The binder covers a largely nonpolar surface on a cystatin domain-containing protein from Solanum. This patch runs from one face of a helix across neighboring strands and loops, and is rich in aromatic side chains.

Target sequence: MYRDACIKYYRQLEESDGFDFDEYPGACMLTPIYPIMGFELFPNFVDRIKGYASLAIKQYFGNDGKERTVTEIVRLNAGGPRDFAYYITFKINNEGKEETFQAKVERTIGRTLQVPMCRRKV

Starting binder, a 70-residue minibinder: MSIEEQFAKIKEKFKEAMKLDKERSIAKFITFFVELKELQKMNQQSPELNEEIDKLAEEIKKIIEERIDS

The predicted pose of the binder on its target:
């Protein structure tokens, strides 16, 4: 039961590149990626994460002269086997249309923040 | 596991997380804050223990806010 929940959780994270899971088992000590439960209780942290998501959107769309704003952080995971990364599921307002995106934002040793992955969530 | 044992484990995890860099530590501290608040709700028998849990939760909250701003 507990072991089955951990195996399912790890599989779902692997299949979703670290972004998605149905249920967090709470005691899965072997996975390097974990949800940040309660992030919404800290508005300054939410603003920081929105900043990372905004960087990812700028990279994804490039300089096309259109404004897009991050409106909501839907889910937030963190960790990783080598570099620490945030796995951000978020919504944007794209010229009046709500769109959901997923971005991996990490800091490599000696470098600024990088966005190795950003994609639209269908 | 008892409430006292769960609190002790969270304190241990907090001490280890204090050694981490800013981004990793903030992420861990947020989860510990939530765990402490849930533990406090579960503890119906010891107001003294709940006072200690609350003291640590408030300390962790201040550290989160400080590290975000630094």
């Amino acid at each position: 039961m507990y072991r089955d929940a951990c195996i399912k959780y790890y599989r779902q994270l692997e299949e979703s590149d670290g972004f998605d899971f149905d249920e967090y088992p709470g005691a899965c000590m072997l996975t390097p990626i974990y949800p940040i439960m309660g992030f919404e209780l800290f508005p300054n942290f939410v603003d920081r994460i929105k900043g990372y998501a905004s960087l990812a959107i700028k990279q994804y769309f490039g300089n096309d002269g259109k404004e897009r704003t991050v409106t909501e952080i839907v889910r937030l995971n963190a960790g990783g086997p080598r570099d620490f990364a945030y796995y951000i599921t978020f919504k944007i307002n794209n010229e009046g249309k709500e769109e959901t995106f997923q971005a991996k934002v990490e800091r490599t040793i000696g470098r600024t923040l990088q966005v190795p992955m950003c994609r639209r969530k269908v | 596991m008892s409430i006292e044992e769960q609190f002790a484990k969270i304190k241990e995890k907090f001490k280890e997380a204090m050694k981490l860099d800013k981004e990793r530590s903030i992420a861990k501290f947020i989860t510990f804050f939530v765990e402490l608040k849930e533990l406090q709700k579960m503890n119906q028998q010891s107001p003294e223990l709940n006072e200690e849990i609350d003291k640590l939760a408030e300390e962790i909250k201040k550290i989160i806010e400080e590290r975000i701003d630094s």

The binder's second helix lies across target Y34, I36, L41, F42, F45 and F84 and reaches a polar group formed by target R48, Y52 and Y86. Its third helix meets target F42, N44 and F45. All structures here are models, and every verdict on binding is a prediction from a computed interface score, not a measurement. Each design is built on, and compared with, the best so far, called the working design. Mutations always refer to the binder.

## Design 1

K13N is predicted to weaken binding. Position 13 sits in the first helix, where neither lysine nor asparagine keeps a steady contact with the target. Asparagine's lower helix propensity could matter, but the contacts offer no explanation.

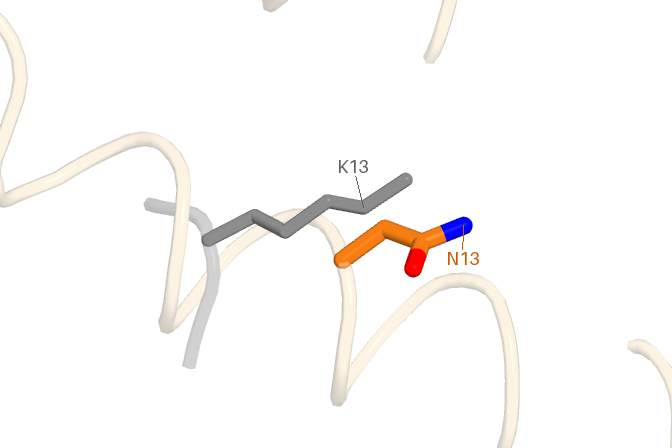
K13N, with no target residue near enough to draw; in the close-ups, old side chains are gray, new ones orange and target residues blue. Dashes in these pictures mark polar contacts in a single prediction; the discussion ignores those that don't recur across predictions.

## Design 2

With I26M/A27G/V34I, predicted affinity falls sharply. All three lie in the second helix. M26 keeps the contact with target F45, and I34 presses more closely against target G38 and L41. Glycine at 27, however, lacks the methyl group that fitted among target Y34, I36 and F84. Binder R24 and T31 gain hydrogen bonds, while E23 loses its bond to target Y52. No single mutation can be assigned the loss.

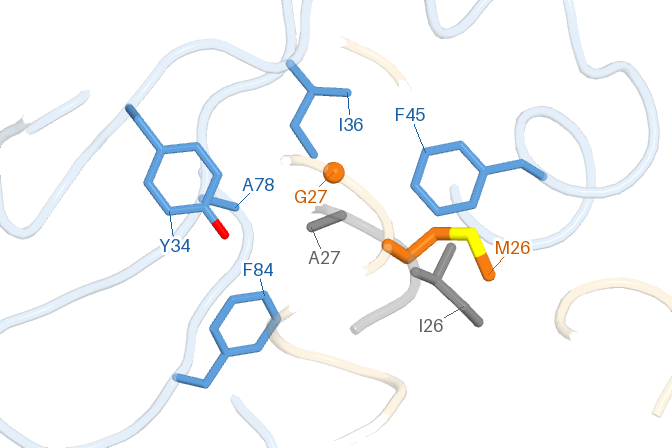
A27G and I26M beside target Y34, I36, F45, A78 and F84.

## Design 3

I30K is far inferior by the score. The original isoleucine sits in the middle of the interface against target I36, G38, F42 and F45; with lysine, the binder has no reliable placement. Burying a charge among these nonpolar groups is probably too costly.

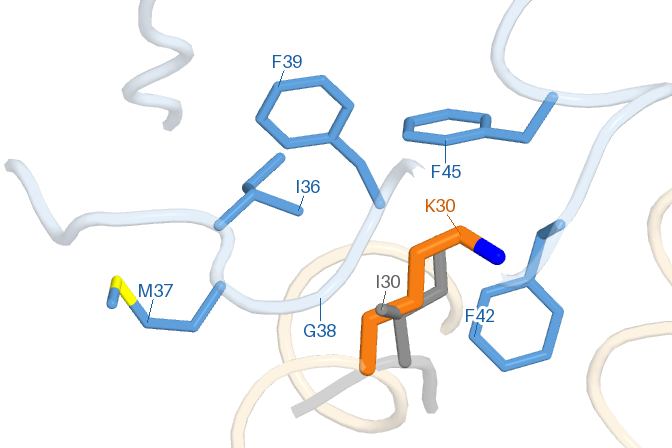
I30K with target I36, M37, G38, F39, F42 and F45.

## Design 4

E23I/R24A/V34I is predicted to weaken binding greatly. Binder E23 forms a salt bridge with target R48 and hydrogen bonds with target Y52 and Y86. Isoleucine lies against target F84, Y86 and R107 but can make none of those polar links. A24 still meets target F84, and I34 contacts target G38. Losing the glutamate network is a plausible cause, though V34I now appears in two large drops.

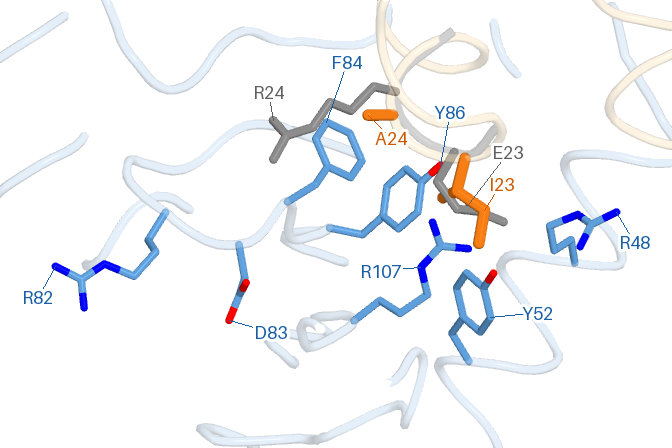
E23I and R24A near target R48, Y52, F84, Y86 and R107.

## Design 5

Predicted affinity falls with I30F. The ring keeps the isoleucine's partners and adds target M37 and F39. Elsewhere, binder R24 gains hydrogen bonds to the target backbone and E65 meets target F42, but E23 loses its salt bridge and both hydrogen bonds. The bulkier residue seems to shift the helix, trading the polar network for less useful contacts.

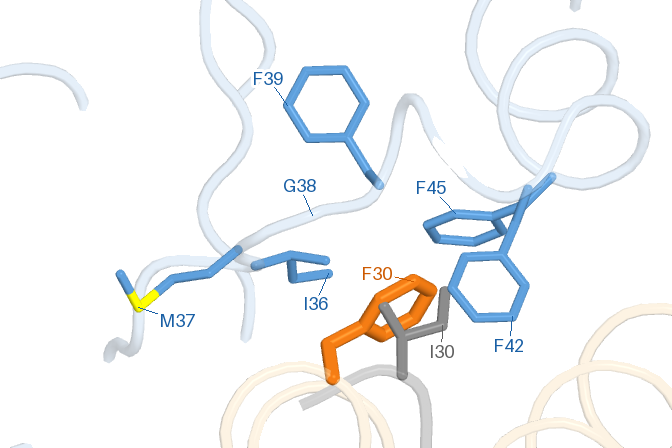
I30F among target I36, M37, G38, F39, F42 and F45.

## Design 6

K28I is inferior by the score. Both side chains rest against target Y34, but neighboring binder A27 loses its contact with that ring. A stiff, branched side chain may fit this edge less well than flexible lysine.

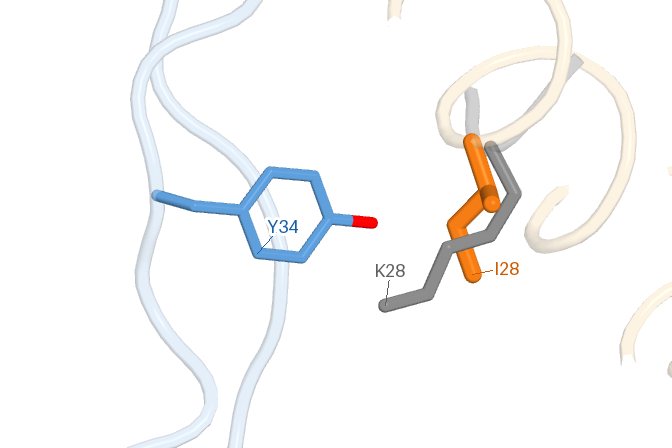
K28I next to target Y34.

## Design 7

E23K/I30L/I68V brings a steep fall in predicted affinity. The binder no longer settles into a credible pose, so new contacts cannot be read. Lysine at 23 would face target R48 with a like charge, a likely liability, but the central contact at 30 and the third-helix contact at 68 change too.

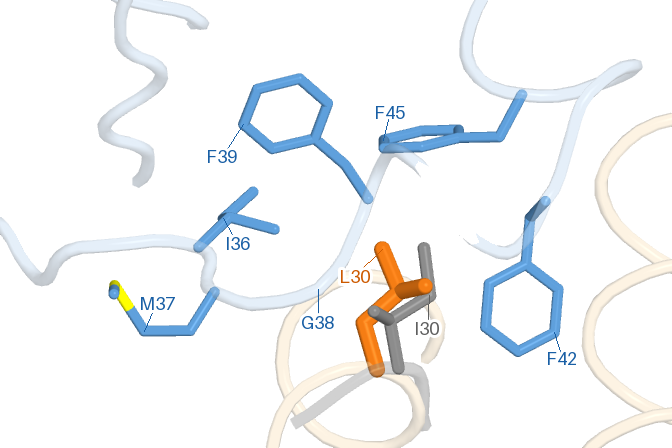
I30L with target I36, M37, G38, F39, F42 and F45.

## Design 8

I68V alone is predicted to strengthen binding. Near the end of the third helix, valine keeps the contacts with target N44 and F45, and its backbone now hydrogen-bonds to target R48. Binder D69 also gains a hydrogen bond to target N44. Removing one carbon may let the helix end settle closer. This becomes the working design.

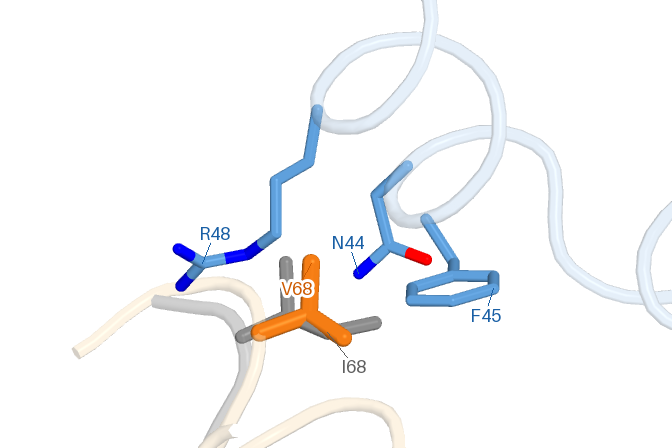
I68V beside target N44, F45 and R48.

## Design 9

R24W/I30V/K61N is much inferior by the score. W24 adds target G79 to its F84 contact, and V30 exchanges target G38 for F39. In the third helix, K61 lies against target F42 in the working design, whereas N61 only grazes it. Binder V68 gains contact with target R48, but the links from A27 to target Y34 and from D69 to target N44 disappear. The cost cannot be divided among the mutations.

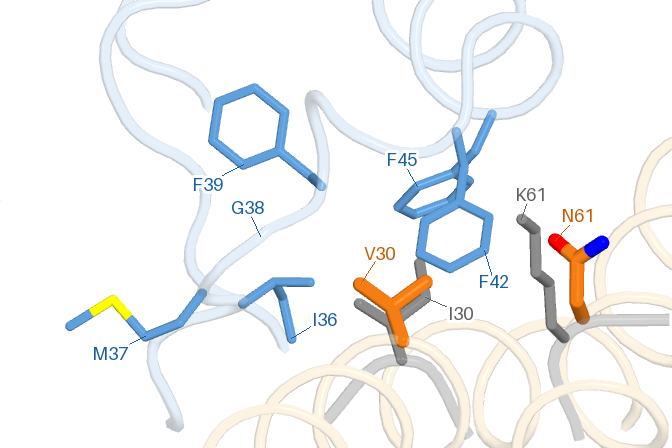
I30V and K61N with target I36, M37, G38, F39, F42 and F45.

## Design 10

K28A/I30V/E65D leaves predicted affinity essentially unchanged. A28 largely lets go of target Y34, V30 holds target I36, F42 and F45, and position 65 stays marginal to target N44. The D69 hydrogen bond is lost as V68 gains contact with target R48. Valine can evidently serve at 30, which suggests it does not explain the previous drop alone. The working design stays.

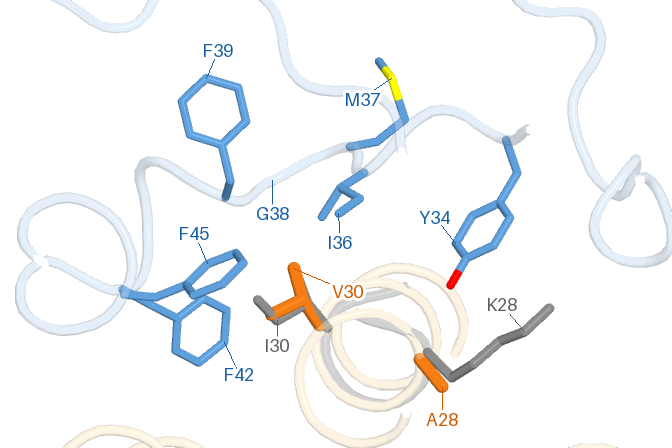
I30V and K28A near target Y34, I36, G38, F42 and F45.

## Design 11

By the score, A27G/V34D/E65S is about level with the working design. G27 gives up most of the alanine's contacts and S65 has no steady partner, but D34 meets target M37 and G38, and binder T31 hydrogen-bonds to the M37 backbone. These gains may offset the loss of hydrogen bonds to target Y52 and N44, as may the separation of binder K22 from like-charged target R48. The mutations are not kept.

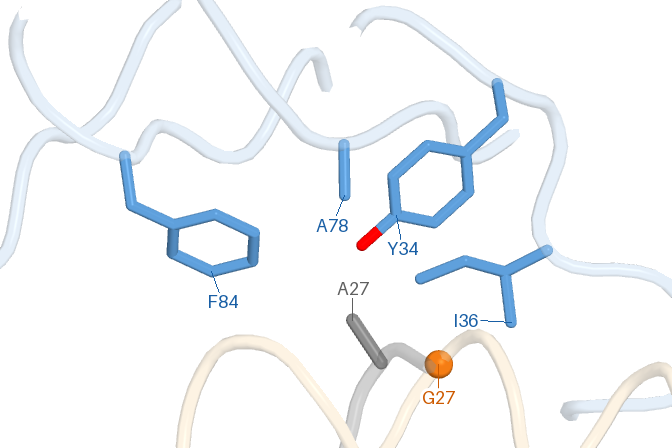
A27G beside target Y34, I36, A78 and F84.

## Design 12

I26M/K28E/K61R is predicted to weaken binding substantially. M26 still meets target F45 and E28 adds a hydrogen bond to target Y34, but R61 slips almost clear of target F42. Binder R67 gains a backbone bond to target R48, while D69 loses its bond to target N44. Both designs containing I26M drop heavily, hinting that target F45 prefers isoleucine, though neither isolates it.

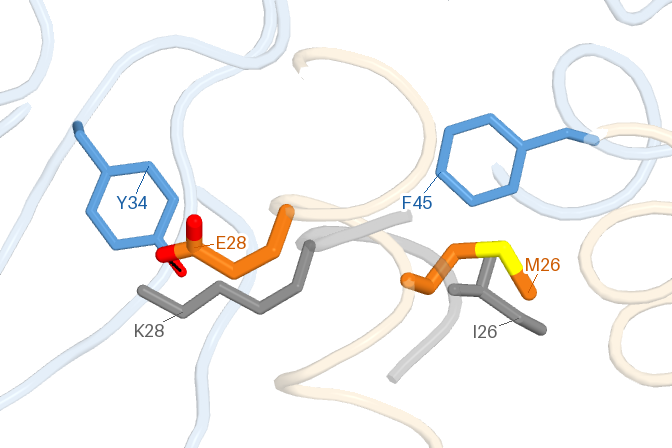
K28E and I26M with target Y34 and F45.

## Design 13

Predicted affinity holds steady with K28R/F33Y/K61S. Each replacement keeps its partners: R28 against target Y34, Y33 against target L41 and F42, and S61 against target F42. Binder I30 also reaches target F39. Arginine and tyrosine preserve a flexible chain and an aromatic ring, which may explain the tolerance. The working design is unchanged.

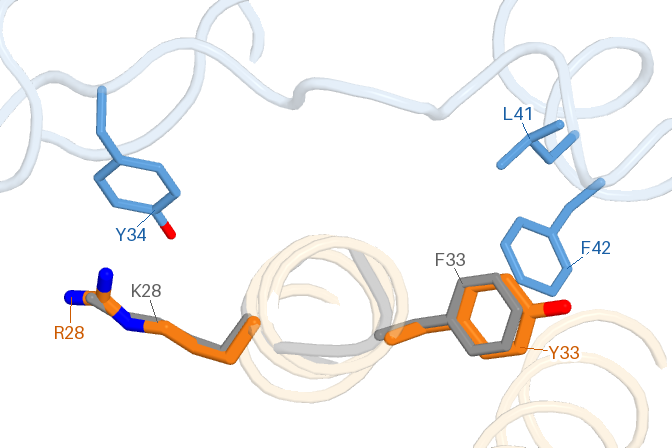
F33Y and K28R near target Y34, L41 and F42.

## Design 14

E23L/R24N/I30V is inferior by the score. L23 contacts target Y52, F84, Y86 and R107 and bonds to Y86 through its backbone, but cannot form the salt bridge with target R48. N24 keeps target F84, and V30 keeps target I36, F42 and F45. Since valine is tolerated in design 10, suspicion falls on positions 23 and 24.

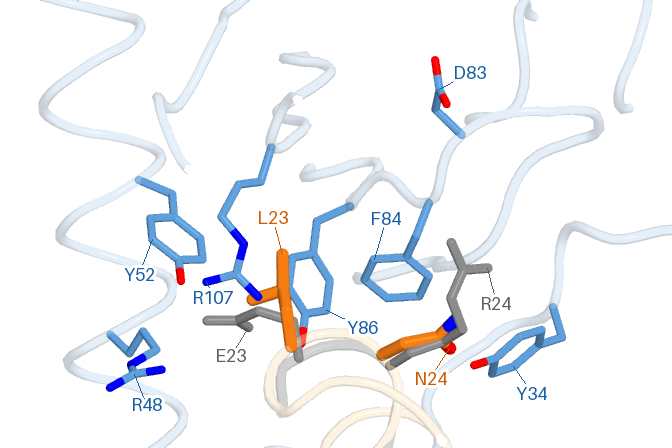
E23L and R24N with target R48, Y52, F84, Y86 and R107.

## Design 15

Predicted affinity falls steeply with V34I/K61L/E65Q. L61 keeps target F42 and Q65 remains peripheral. I34 moves against target G38, while binder I30 loses that residue and F33 loses target L41. All three designs with V34I fare badly, whereas the one with aspartate holds level. A larger branched group here may prop the helix away from the target, though it is never tested alone.

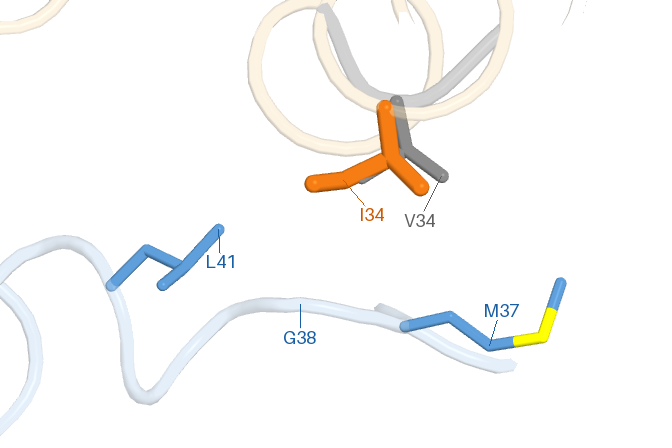
V34I beside target M37, G38 and L41.

## Design 16

E12A/T31V/I63A is predicted to strengthen binding. T31 only brushes target P35, I36 and M37; valine, similar in shape but with a methyl replacing the hydroxyl, rests against the ring of target Y34. Positions 12 and 63, in the first and third helices, have no steady target contact before or after. Binder I30 loses target G38, and V68 loses its backbone hydrogen bond. The new nonpolar contact is a plausible source of the gain, but the alanines could act indirectly. All three mutations enter the working design.

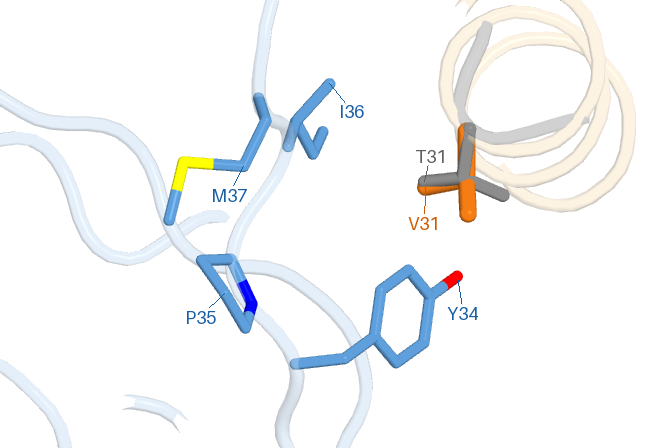
T31V with target Y34, P35, I36 and M37.

## Design 17

K28L/I30A/V68Y is far inferior by the score. No dependable pose remains. Alanine would leave a gap against target I36, F42 and F45, tyrosine could crowd target N44 and F45, and leucine alters the contact with target Y34. Any of these could contribute.

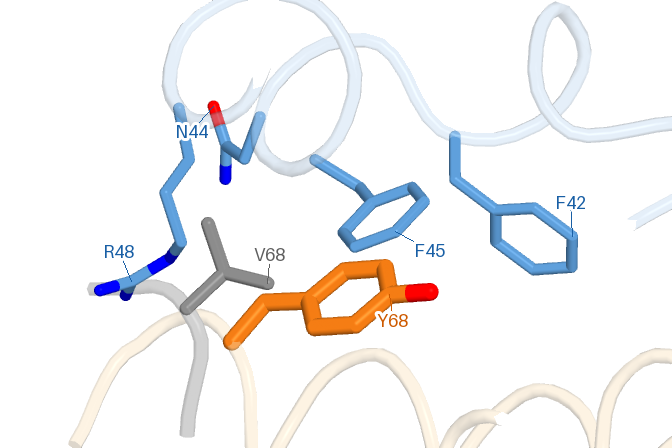
V68Y near target F42, N44, F45 and R48.

## Design 18

I30N is predicted to weaken binding severely. Asparagine still contacts target I36, F42 and F45, although binder A27 loses target I36. The likely problem is an amide buried without hydrogen-bond partners: keeping the same neighbors does not make up for unsuitable chemistry.

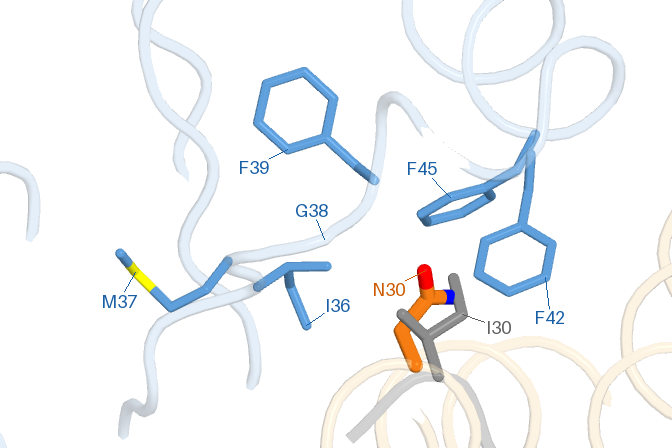
I30N among target I36, M37, G38, F39, F42 and F45.

## What the target asks of a binder

The best design overall is design 16, which carries E12A/T31V/I63A/I68V. It is superior to the start by the score, and its modeled interface is confident.

Final sequence: MSIEEQFAKIKAKFKEAMKLDKERSIAKFIVFFVELKELQKMNQQSPELNEEIDKLAEEIKKAIEERVDS

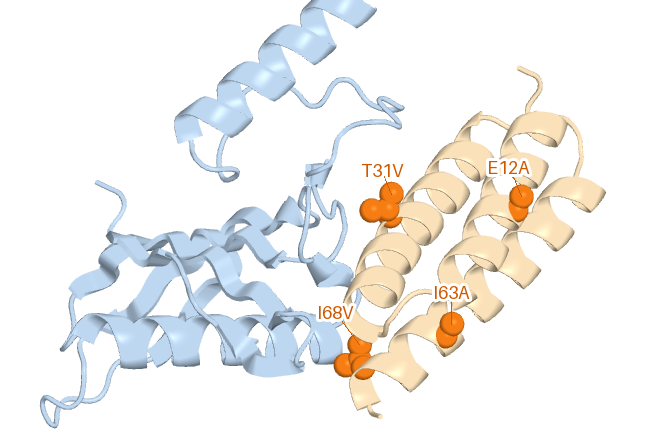
The final complex, with the target pale blue, the binder pale orange and side chains that differ from the start as orange spheres.

The predictions favor a medium-sized, branched, nonpolar residue at binder position 30, facing target I36, F42 and F45. Isoleucine serves best and valine can be tolerated, while a charge, an amide or a large ring lowers predicted affinity. Around this center, the favored design places I26 against target F45, small A27 among target Y34, I36 and F84, and an aromatic residue at 33 against target L41 and F42.

At binder position 23, the models favor glutamate, which pairs with target R48 and hydrogen-bonds to target Y52 and Y86; every design replacing it fares worse, though always alongside other mutations. In the third helix, valine is preferred to isoleucine at 68, beside target N44 and F45, while K61 and I64 cover target F42. Valine at 31 appears to suit target Y34, with the credit shared among three mutations.

The predictions argue against isoleucine at binder position 28 and, less conclusively, against isoleucine at 34 and methionine at 26. They favor a close fit that preserves both the nonpolar center and the glutamate network over simply adding bulk or contacts.